# Fitting a nanobody to a bacterial Gfa-like protein

How does a binder grip a surface where oily side chains lie among charged ones? Burying the former pays, while burying the latter is costly without a polar partner. A bacterial Gfa-like protein poses this problem, with methionine, isoleucine and aromatic rings alongside arginines and acids.

The target sequence: MHYTVADEFRYAMNCHCSNCRRATGSAFKPIAGIEHHKLAVTKGSECLLIVGDATGHDAHCKACGSFLYSVVRGGEYVHIAMGSLVDAPAIRPSAHIFVGSKAPWFTITDDLPQYEKHVTA

The starting nanobody: QVQLVESGGGLVQAGGSLRLSCAASRSLSSAFLVGWYRQAPGKQRELVADILFDGKTIYADSVKGRFTIARDNAKNTAYLQMNSLKPEDTAVYYCNADYMGDKYYSLWGQGTQVTVSS

Backbone model:
Amino acid sequence: MHYTVADEFRYAMNCHCSNCRRATGSAFKPIAGIEHHKLAVTKGSECLLIVGDATGHDAHCKACGSFLYSVVRGGEYVHIAMGSLVDAPAIRPSAHIFVGSKAPWFTITDDLPQYEKHVTA
Amino acid sequence: QVQLVESGGGLVQAGGSLRLSCAASRSLSSAFLVGWYRQAPGKQRELVADILFDGKTIYADSVKGRFTIARDNAKNTAYLQMNSLKPEDTAVYYCNADYMGDKYYSLWGQGTQVTVSS
């Protein structure tokens, strides 16, 4: 499974929400946001595991289980799991979000702003 | 439930200005981002502007310097100020609000028409 994405990310954040921690098996998910049309699956699209539907889903590698990206905003944007990028992007995370759900065994050691955030429907 | 309602569209001469509003029945200040998209007949929908929860703004290259996105938390409303309008800006403009957390919610308005005549 192989994808490419332009190094034109619009934002990047470290998300500590419980779903992000569960999806990655990690203390947080580092996401980078970019328009969906700037991402192309170049090889092995049949090897994607999709959780959700065409307008909103998570994509994993079917073979290894790695979390790759989420399709969001009605299909217009993707949130790339930054750890899935082989080539380092120029953008860096600007904040920690949902630190109210931060893993108690992880300590944030940088000086980035921390936001306690929850979604209400 | 939660609704987004756009207003402020209309017909305007090239070089003119319009201000679009997006009113929500739920707090926009709790949205991860609020943005505007547009779609002209026969064209792909495209991002116009976003404002993130921390106030950072993002603009499409074609509108940078001419359009300004803002929000007013007291009125629970987001705005798109469009100056120096061109015929190429003619489109239906849609408001979008994206809520992050344990579950994503992406809310869209029904759209408002902007027509720029030469």

All structures and outcomes here are computed, and real binding may differ. Numbering runs sequentially along each chain, without an antibody scheme. Replaced residues always belong to the nanobody, and the partners they touch belong to the target. Each variant is compared with the baseline, the best design so far.

## Tyr104Arg

Tyr104, in the CDR3 loop, rests against target Val72. Is an arginine here predicted to be favourable?

Yes, and it becomes the baseline. Arg104 keeps the Val72 contact, presumably through its hydrocarbon stem, but sits near the like charge of target Lys29. These contacts do not explain the gain.

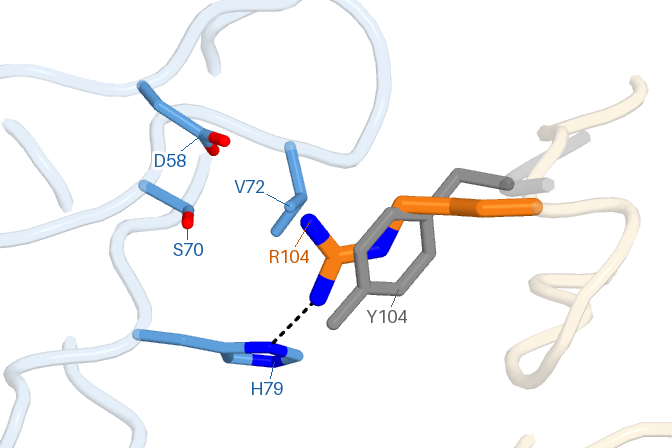
Tyr104Arg near Asp58, Ser70, Val72 and His79, with the old side chain gray, the new one orange and target residues blue. Only one of the repeated predictions is pictured each time, with dashes for its possible hydrogen bonds; the text goes by what most predictions agree on, which may be fewer bonds.

## Leu33Ile + Asp98Gly + Met100Leu + Gly101Ser

Leu33, in CDR1, lies against target Tyr11 and Arg73. In CDR3, Asp98 touches Arg73, Met100 nestles among Ile31, His79, Ile97 and Phe98, and the Gly101 backbone hydrogen-bonds to Asn19. True or false: these replacements would favour predicted binding.

False; they strongly disfavour it, leaving no reliable placement on the target. Even conservative swaps move branch points and may spoil a close fit, though no single replacement can be blamed.

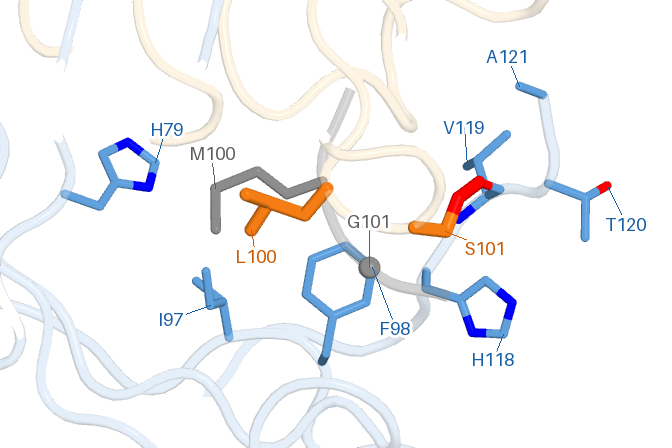
Met100Leu and Gly101Ser near target His79, Ile97, Phe98 and His118.

## Phe32Met + Tyr59Trp + Asp102Asn

Phe32, in CDR1, covers target Tyr11, Met13 and Ile97. Tyr59, in CDR2, has no lasting partner, while Asp102, in CDR3, hydrogen-bonds to Ser18 and Asn19. Is this variant a stronger binder in the model?

No, it is predicted to be weaker. Met32 loses Ile97, Asn102 loses the bond to the Ser18 backbone, and Trp59 only grazes Arg10. Either loss could contribute.

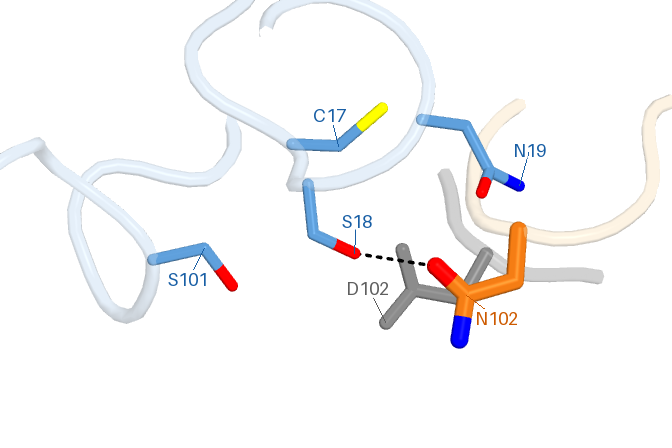
Asp102Asn beside target Cys17, Ser18, Asn19 and Ser101.

## Ala31Lys + Leu33Glu + Asp50Tyr

Ala31, in CDR1, brushes target His118, and Leu33 meets Tyr11 and Arg73. Asp50, in CDR2, forms a salt bridge with that arginine. In what direction, if any, would these replacements move predicted binding?

Sharply downward, with no dependable complex. Removing a salt bridge while putting charge into a hydrophobic contact is a plausible cause.

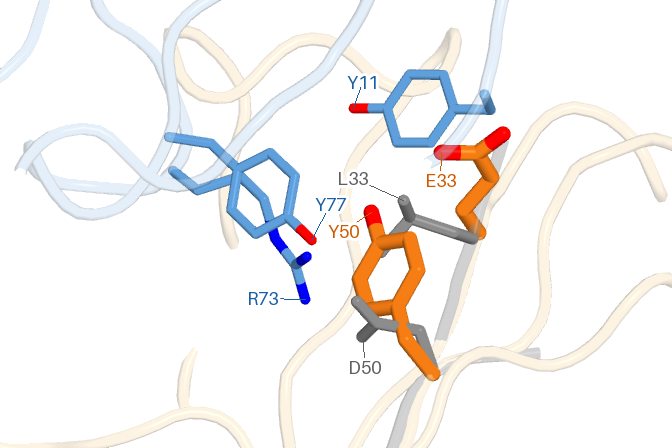
Leu33Glu and Asp50Tyr, overlaid on the baseline pose, near target Tyr11, Arg73 and Tyr77.

## Asn96Tyr

Asn96, at the base of CDR3, hydrogen-bonds to target Arg73. Could you say whether tyrosine would be a favourable change in the model?

It is neutral, so the baseline stands. Tyr96 keeps the hydrogen bond and also leans on Arg73. Binder Asp98 gains a salt bridge to that arginine while Leu33 loses touch with it, so the changes may cancel.

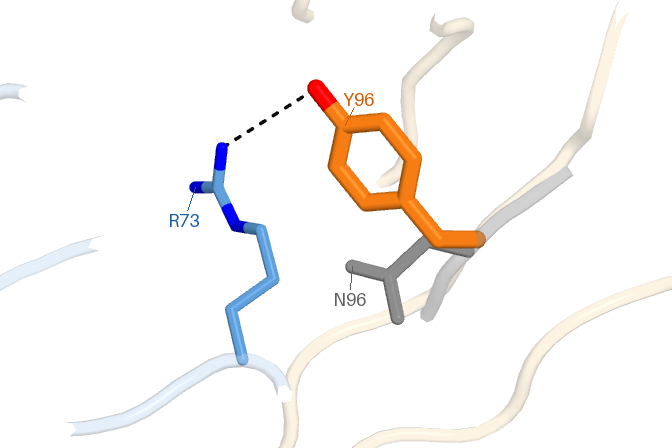
Asn96Tyr beside target Arg73.

## Met100Thr + Gly101Phe + Ser106Thr

In CDR3, Met100 sits against target Ile31, His79, Ile97 and Phe98, Gly101 bonds through its backbone to Asn19, and Ser106 skims Arg73. True or false: this set would improve modelled binding.

False; it is far worse, and the nanobody finds no convincing position. Threonine may be too short to stand in for methionine, and phenylalanine may crowd the space that glycine leaves.

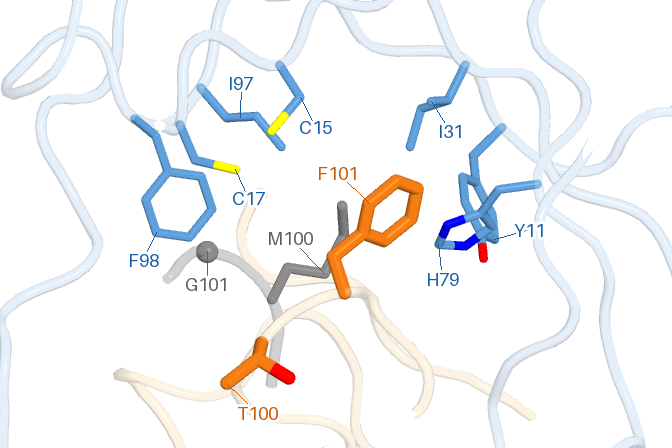
Met100Thr and Gly101Phe, overlaid on the baseline pose, near target Cys15, Cys17, Ile31, His79 and Phe98.

## Asp98Asn

Asp98 lies against target Arg73, and asparagine has nearly the same shape without the charge. Is this variant expected to bind more strongly?

No, far more weakly, with no trustworthy binding geometry. Since this replacement comes alone, it suggests that negative charge beside Arg73 matters, even though the baseline shows no salt bridge from Asp98.

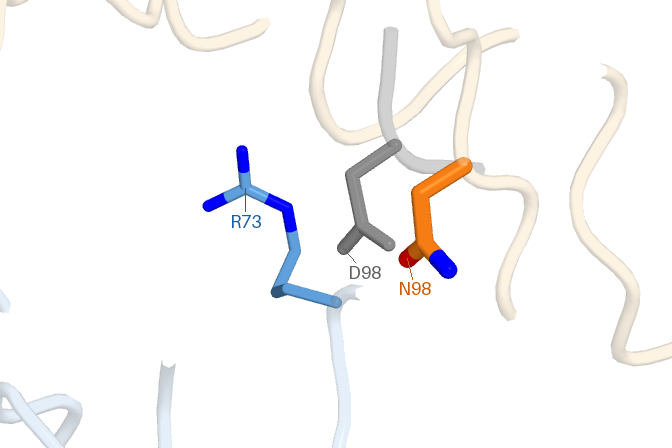
Asp98Asn beside target Arg73.

## Phe32Tyr + Asn96Ser + Asp102Glu + Lys103Asp

Phe32 covers target Tyr11, Met13 and Ile97, and Asn96 bonds to Arg73. Asp102 bonds to Ser18 and Asn19, while its CDR3 neighbour Lys103 hardly reaches Asn19. Which way, if at all, does predicted binding move?

Upward, and all four enter the baseline. Tyr32 gives up Ile97 but hydrogen-bonds to His79, and Ser96 still bonds to Arg73. The longer Glu102 keeps Ser18, trades Asn19 for a bond to target Ser101, and touches Cys17 and Phe98. Asp103 bonds to His118.

Elsewhere, binder Leu33 and Asp50 gain Tyr77 and Ser29 pairs backbones with Ala121, while Leu33 loses Tyr11 and Phe53 loses Ile97 and Tyr115. The richer hydrogen bonding may explain the gain, but the credit cannot be divided here.

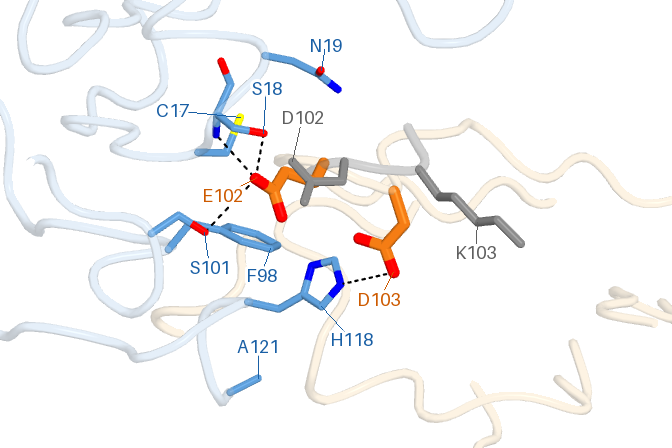
Asp102Glu and Lys103Asp near target Cys17, Ser18, Phe98, Ser101 and His118.

## Gly101Asp + Arg104Thr + Ser106Thr

Gly101 now lightly touches target Cys15, Cys17 and Phe98. Arg104, still near Lys29, forms a salt bridge with target Asp58, and Ser106 lies along Arg73, bonding to its backbone. Would you call these replacements favourable for predicted binding?

No, they are very unfavourable, and no credible complex emerges. Threonine cannot maintain the Asp58 salt bridge, and an acid may fit poorly in glycine's place.

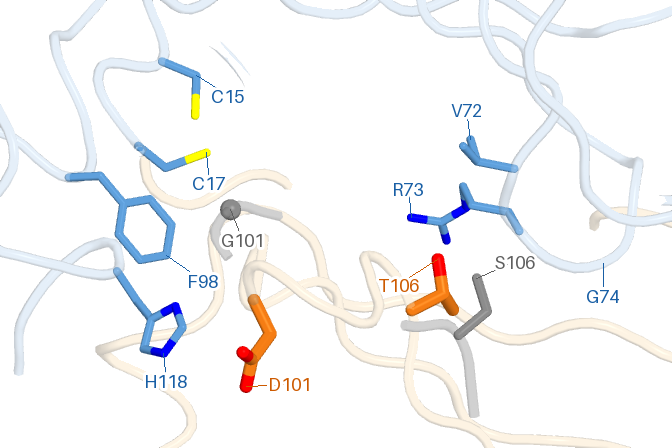
Gly101Asp and Ser106Thr near target Cys15, Cys17, Arg73 and Phe98.

## Tyr32Phe

Tyr32 rests on target Tyr11, Met13 and His79, hydrogen-bonding to the histidine. True or false: restoring phenylalanine would favour computed binding.

False; it disfavours it heavily, and the nanobody shifts. Phe32 leaves His79 for Ile97 and His118. Binder Leu33 and Phe53 recover their earlier partners, but the contacts with Tyr77 through Leu33 and with Ala121 through Ser29 disappear. Only a hydroxyl is removed, so its bond to His79 probably anchors this arrangement. Phenylalanine serves in earlier baselines, which shows how much context matters.

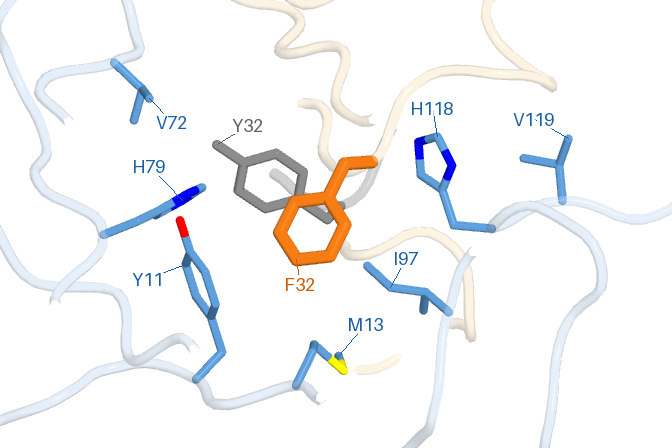
Tyr32Phe among target Tyr11, Met13, His79, Ile97 and His118.

## Ser29Gly + Phe53Ile + Ile58Val + Ser96Asn

Ser29, in CDR1, pairs backbones with target Ala121. In CDR2, Phe53 covers Met13, Val119 and Ala121, and Ile58 touches Arg10. Ser96 bonds to Arg73. Is this a stronger predicted binder?

No, a much weaker one, with its placement uncertain. Smaller CDR2 side chains may leave gaps, and glycine may loosen CDR1.

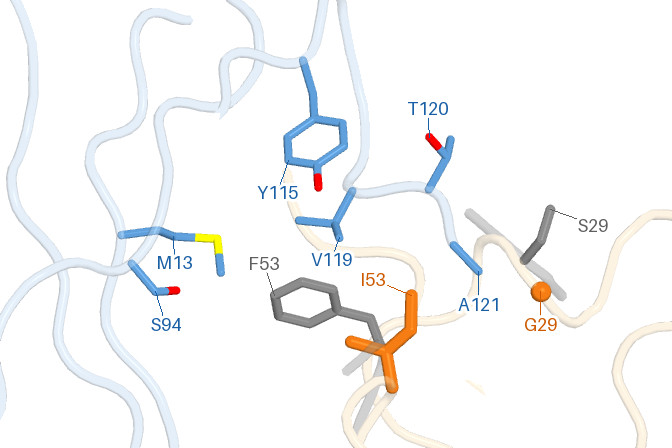
Ser29Gly and Phe53Ile near target Met13, Val119, Thr120 and Ala121.

## Leu52Phe

Leu52, in CDR2, sits against target Tyr11. In what direction, if any, does phenylalanine move modelled binding?

It stays put, and the baseline keeps leucine. The ring holds Tyr11 and reaches Arg10 too, so this position apparently has room to spare, but an extra contact need not bring a gain.

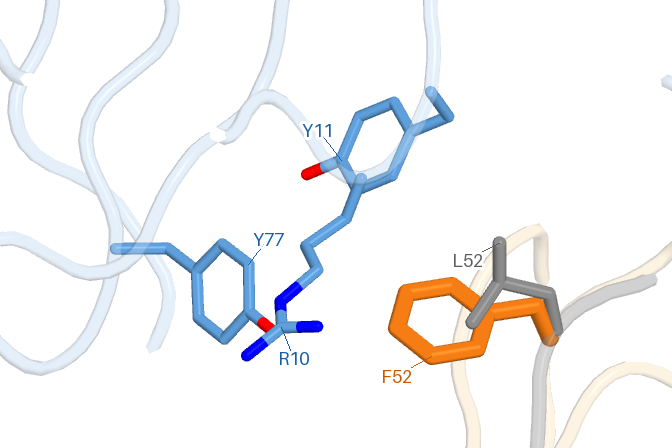
Leu52Phe near target Arg10, Tyr11 and Tyr77.

## Ile58Phe + Ser96Asn + Met100Phe

Ile58 touches target Arg10, and Ser96 bonds to Arg73. Met100 now lies among Tyr11, Met13, Ile31, His79 and Ile97, its backbone bonded to His118. Is this set predicted to be favourable?

No, it is strongly unfavourable, yielding no well-defined complex. A rigid ring may not fit where flexible methionine does, although the other replacements could share the blame.

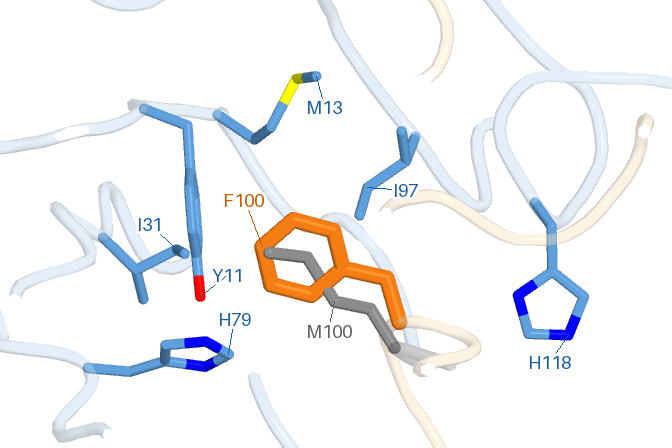
Met100Phe among target Tyr11, Met13, Ile31, His79 and Ile97.

## Ser29Tyr + Met100Phe + Asp103Ser + Ser106Asp

Met100 occupies that same largely hydrophobic pocket. Ser29, Asp103 and Ser106 hydrogen-bond to target Ala121, His118 and Arg73, respectively. True or false: this combination would help predicted binding.

False; it does great harm, and the model cannot place the nanobody reliably. Phe100 is again a suspect, but three hydrogen-bonding positions change with it.

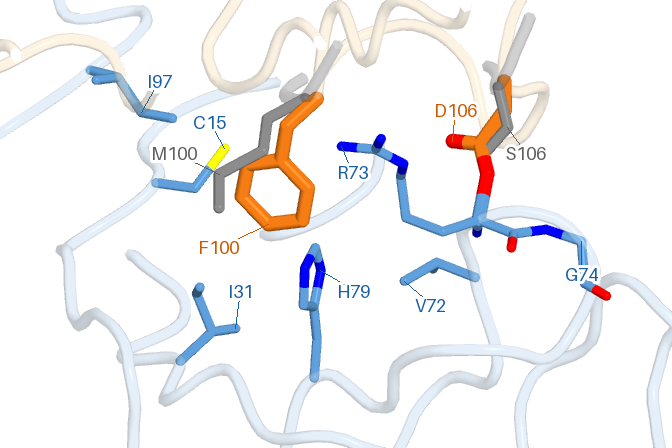
Met100Phe and Ser106Asp near target Ile31, Val72, Arg73, His79 and Ile97.

## Ser29Asp + Gly101Ala + Asp103Tyr

Ser29 pairs with target Ala121, Gly101 skirts Cys15, Cys17 and Phe98, and Asp103 bonds to His118. Should we expect a stronger binder?

No, the prediction is far weaker, with no settled position. Even a methyl group may be too much at position 101, or the loop may need glycine's backbone freedom. Losing Asp103 is another possible cause.

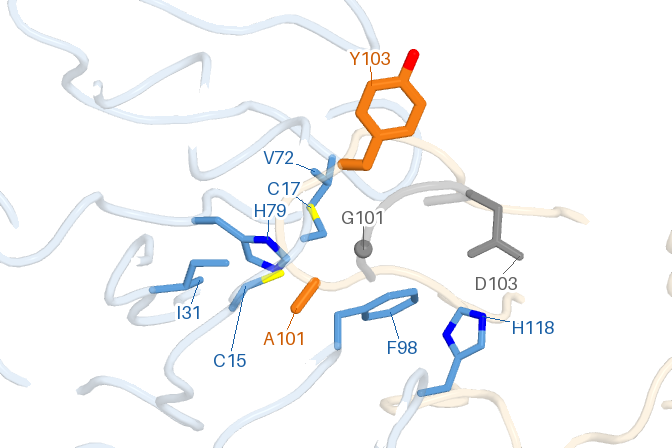
Gly101Ala and Asp103Tyr, overlaid on the baseline pose, near target Cys15, Cys17, Phe98 and His118.

## Leu33Met + Leu52Phe + Tyr105Glu

Leu33 touches target Arg73 and Tyr77, Leu52 touches Tyr11, and Tyr105, in CDR3, has no consistent partner. Where do these replacements take computed binding?

Upward, and all three are carried forward. Met33 keeps both partners and adds Tyr11, Phe52 adds Arg10, and Glu105 remains unpartnered, while binder Glu102 loses Phe98. Because Leu52Phe alone is neutral, methionine's longer reach is an appealing explanation, though Glu105 or the combination may matter.

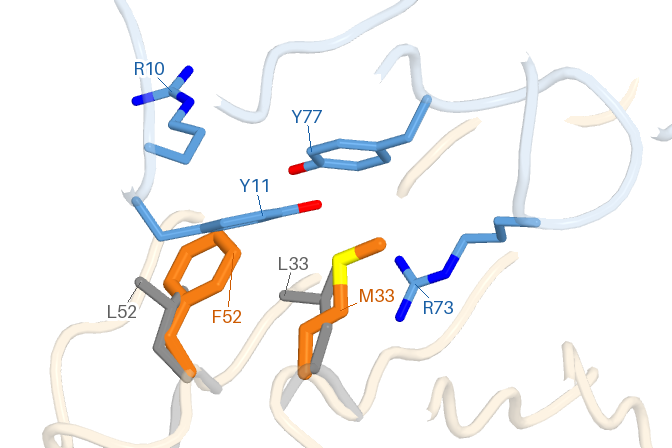
Leu33Met and Leu52Phe near target Arg10, Tyr11, Arg73 and Tyr77.

## Asp50Gly + Phe52Tyr + Ile58His + Gly101Glu

Asp50 forms a salt bridge with target Arg73 and bonds to Tyr77. Phe52 lies on Arg10 and Tyr11, Ile58 on Arg10, and Gly101 brushes Cys15, Cys17, Asn19 and Phe98. Would the model find these replacements favourable?

No, decidedly unfavourable, with no reliable complex. Deleting the Asp50 side chain and crowding position 101 are both plausible causes.

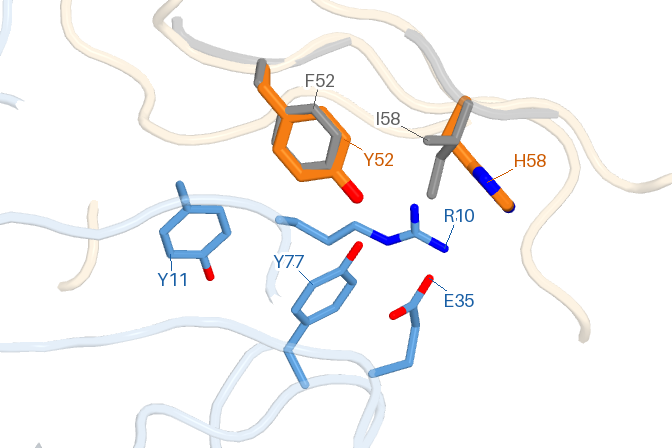
Phe52Tyr and Ile58His, overlaid on the baseline pose, near target Arg10, Tyr11, Glu35 and Tyr77.

## What this target asks of a binder

The best design carries Phe32Tyr + Leu33Met + Leu52Phe + Asn96Ser + Asp102Glu + Lys103Asp + Tyr104Arg + Tyr105Glu. It is predicted to bind far better than the starting nanobody, with a confidently modelled interface.

Its sequence: QVQLVESGGGLVQAGGSLRLSCAASRSLSSAYMVGWYRQAPGKQRELVADIFFDGKTIYADSVKGRFTIARDNAKNTAYLQMNSLKPEDTAVYYCSADYMGEDRESLWGQGTQVTVSS

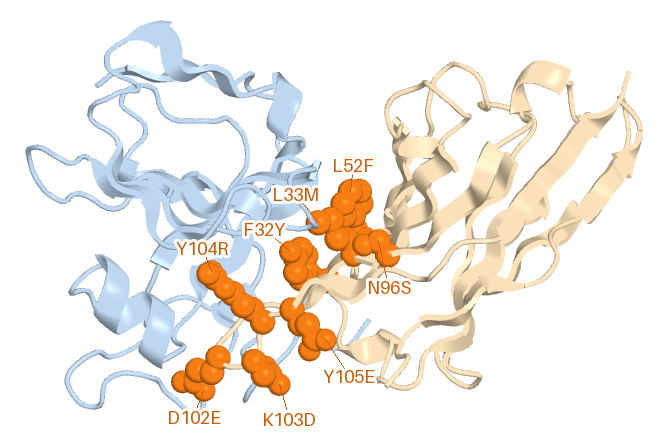
The final complex, with the target pale blue, the binder pale orange and side chains that differ from the start as orange spheres.

The predictions favour surrounding target Arg73 with acids at binder positions 50 and 98, supported by hydrogen bonds from Ser96, Ser106 and framework Tyr37. On the target's strands, they favour flexible Met100 among Tyr11, Met13, Ile31, His79 and Ile97, and Tyr32 with its hydroxyl on His79. Hydrophobic side chains at binder positions 33, 52 and 53 extend that cover, with leucine and phenylalanine serving about equally at 52.

Around this core, the favoured design matches polar partners: Glu102 with target Ser18 and Ser101, Asp103 with target His118, Arg104 with target Asp58, and framework Arg45 with target Glu76.

The clearest things to avoid are neutralising Asp98 and removing the Tyr32 hydroxyl, each predicted to be very costly alone. Every variant that replaces Asp50, Met100 or Gly101 also fares far worse, though always with other replacements, so the predictions favour keeping that acid, that methionine and that glycine.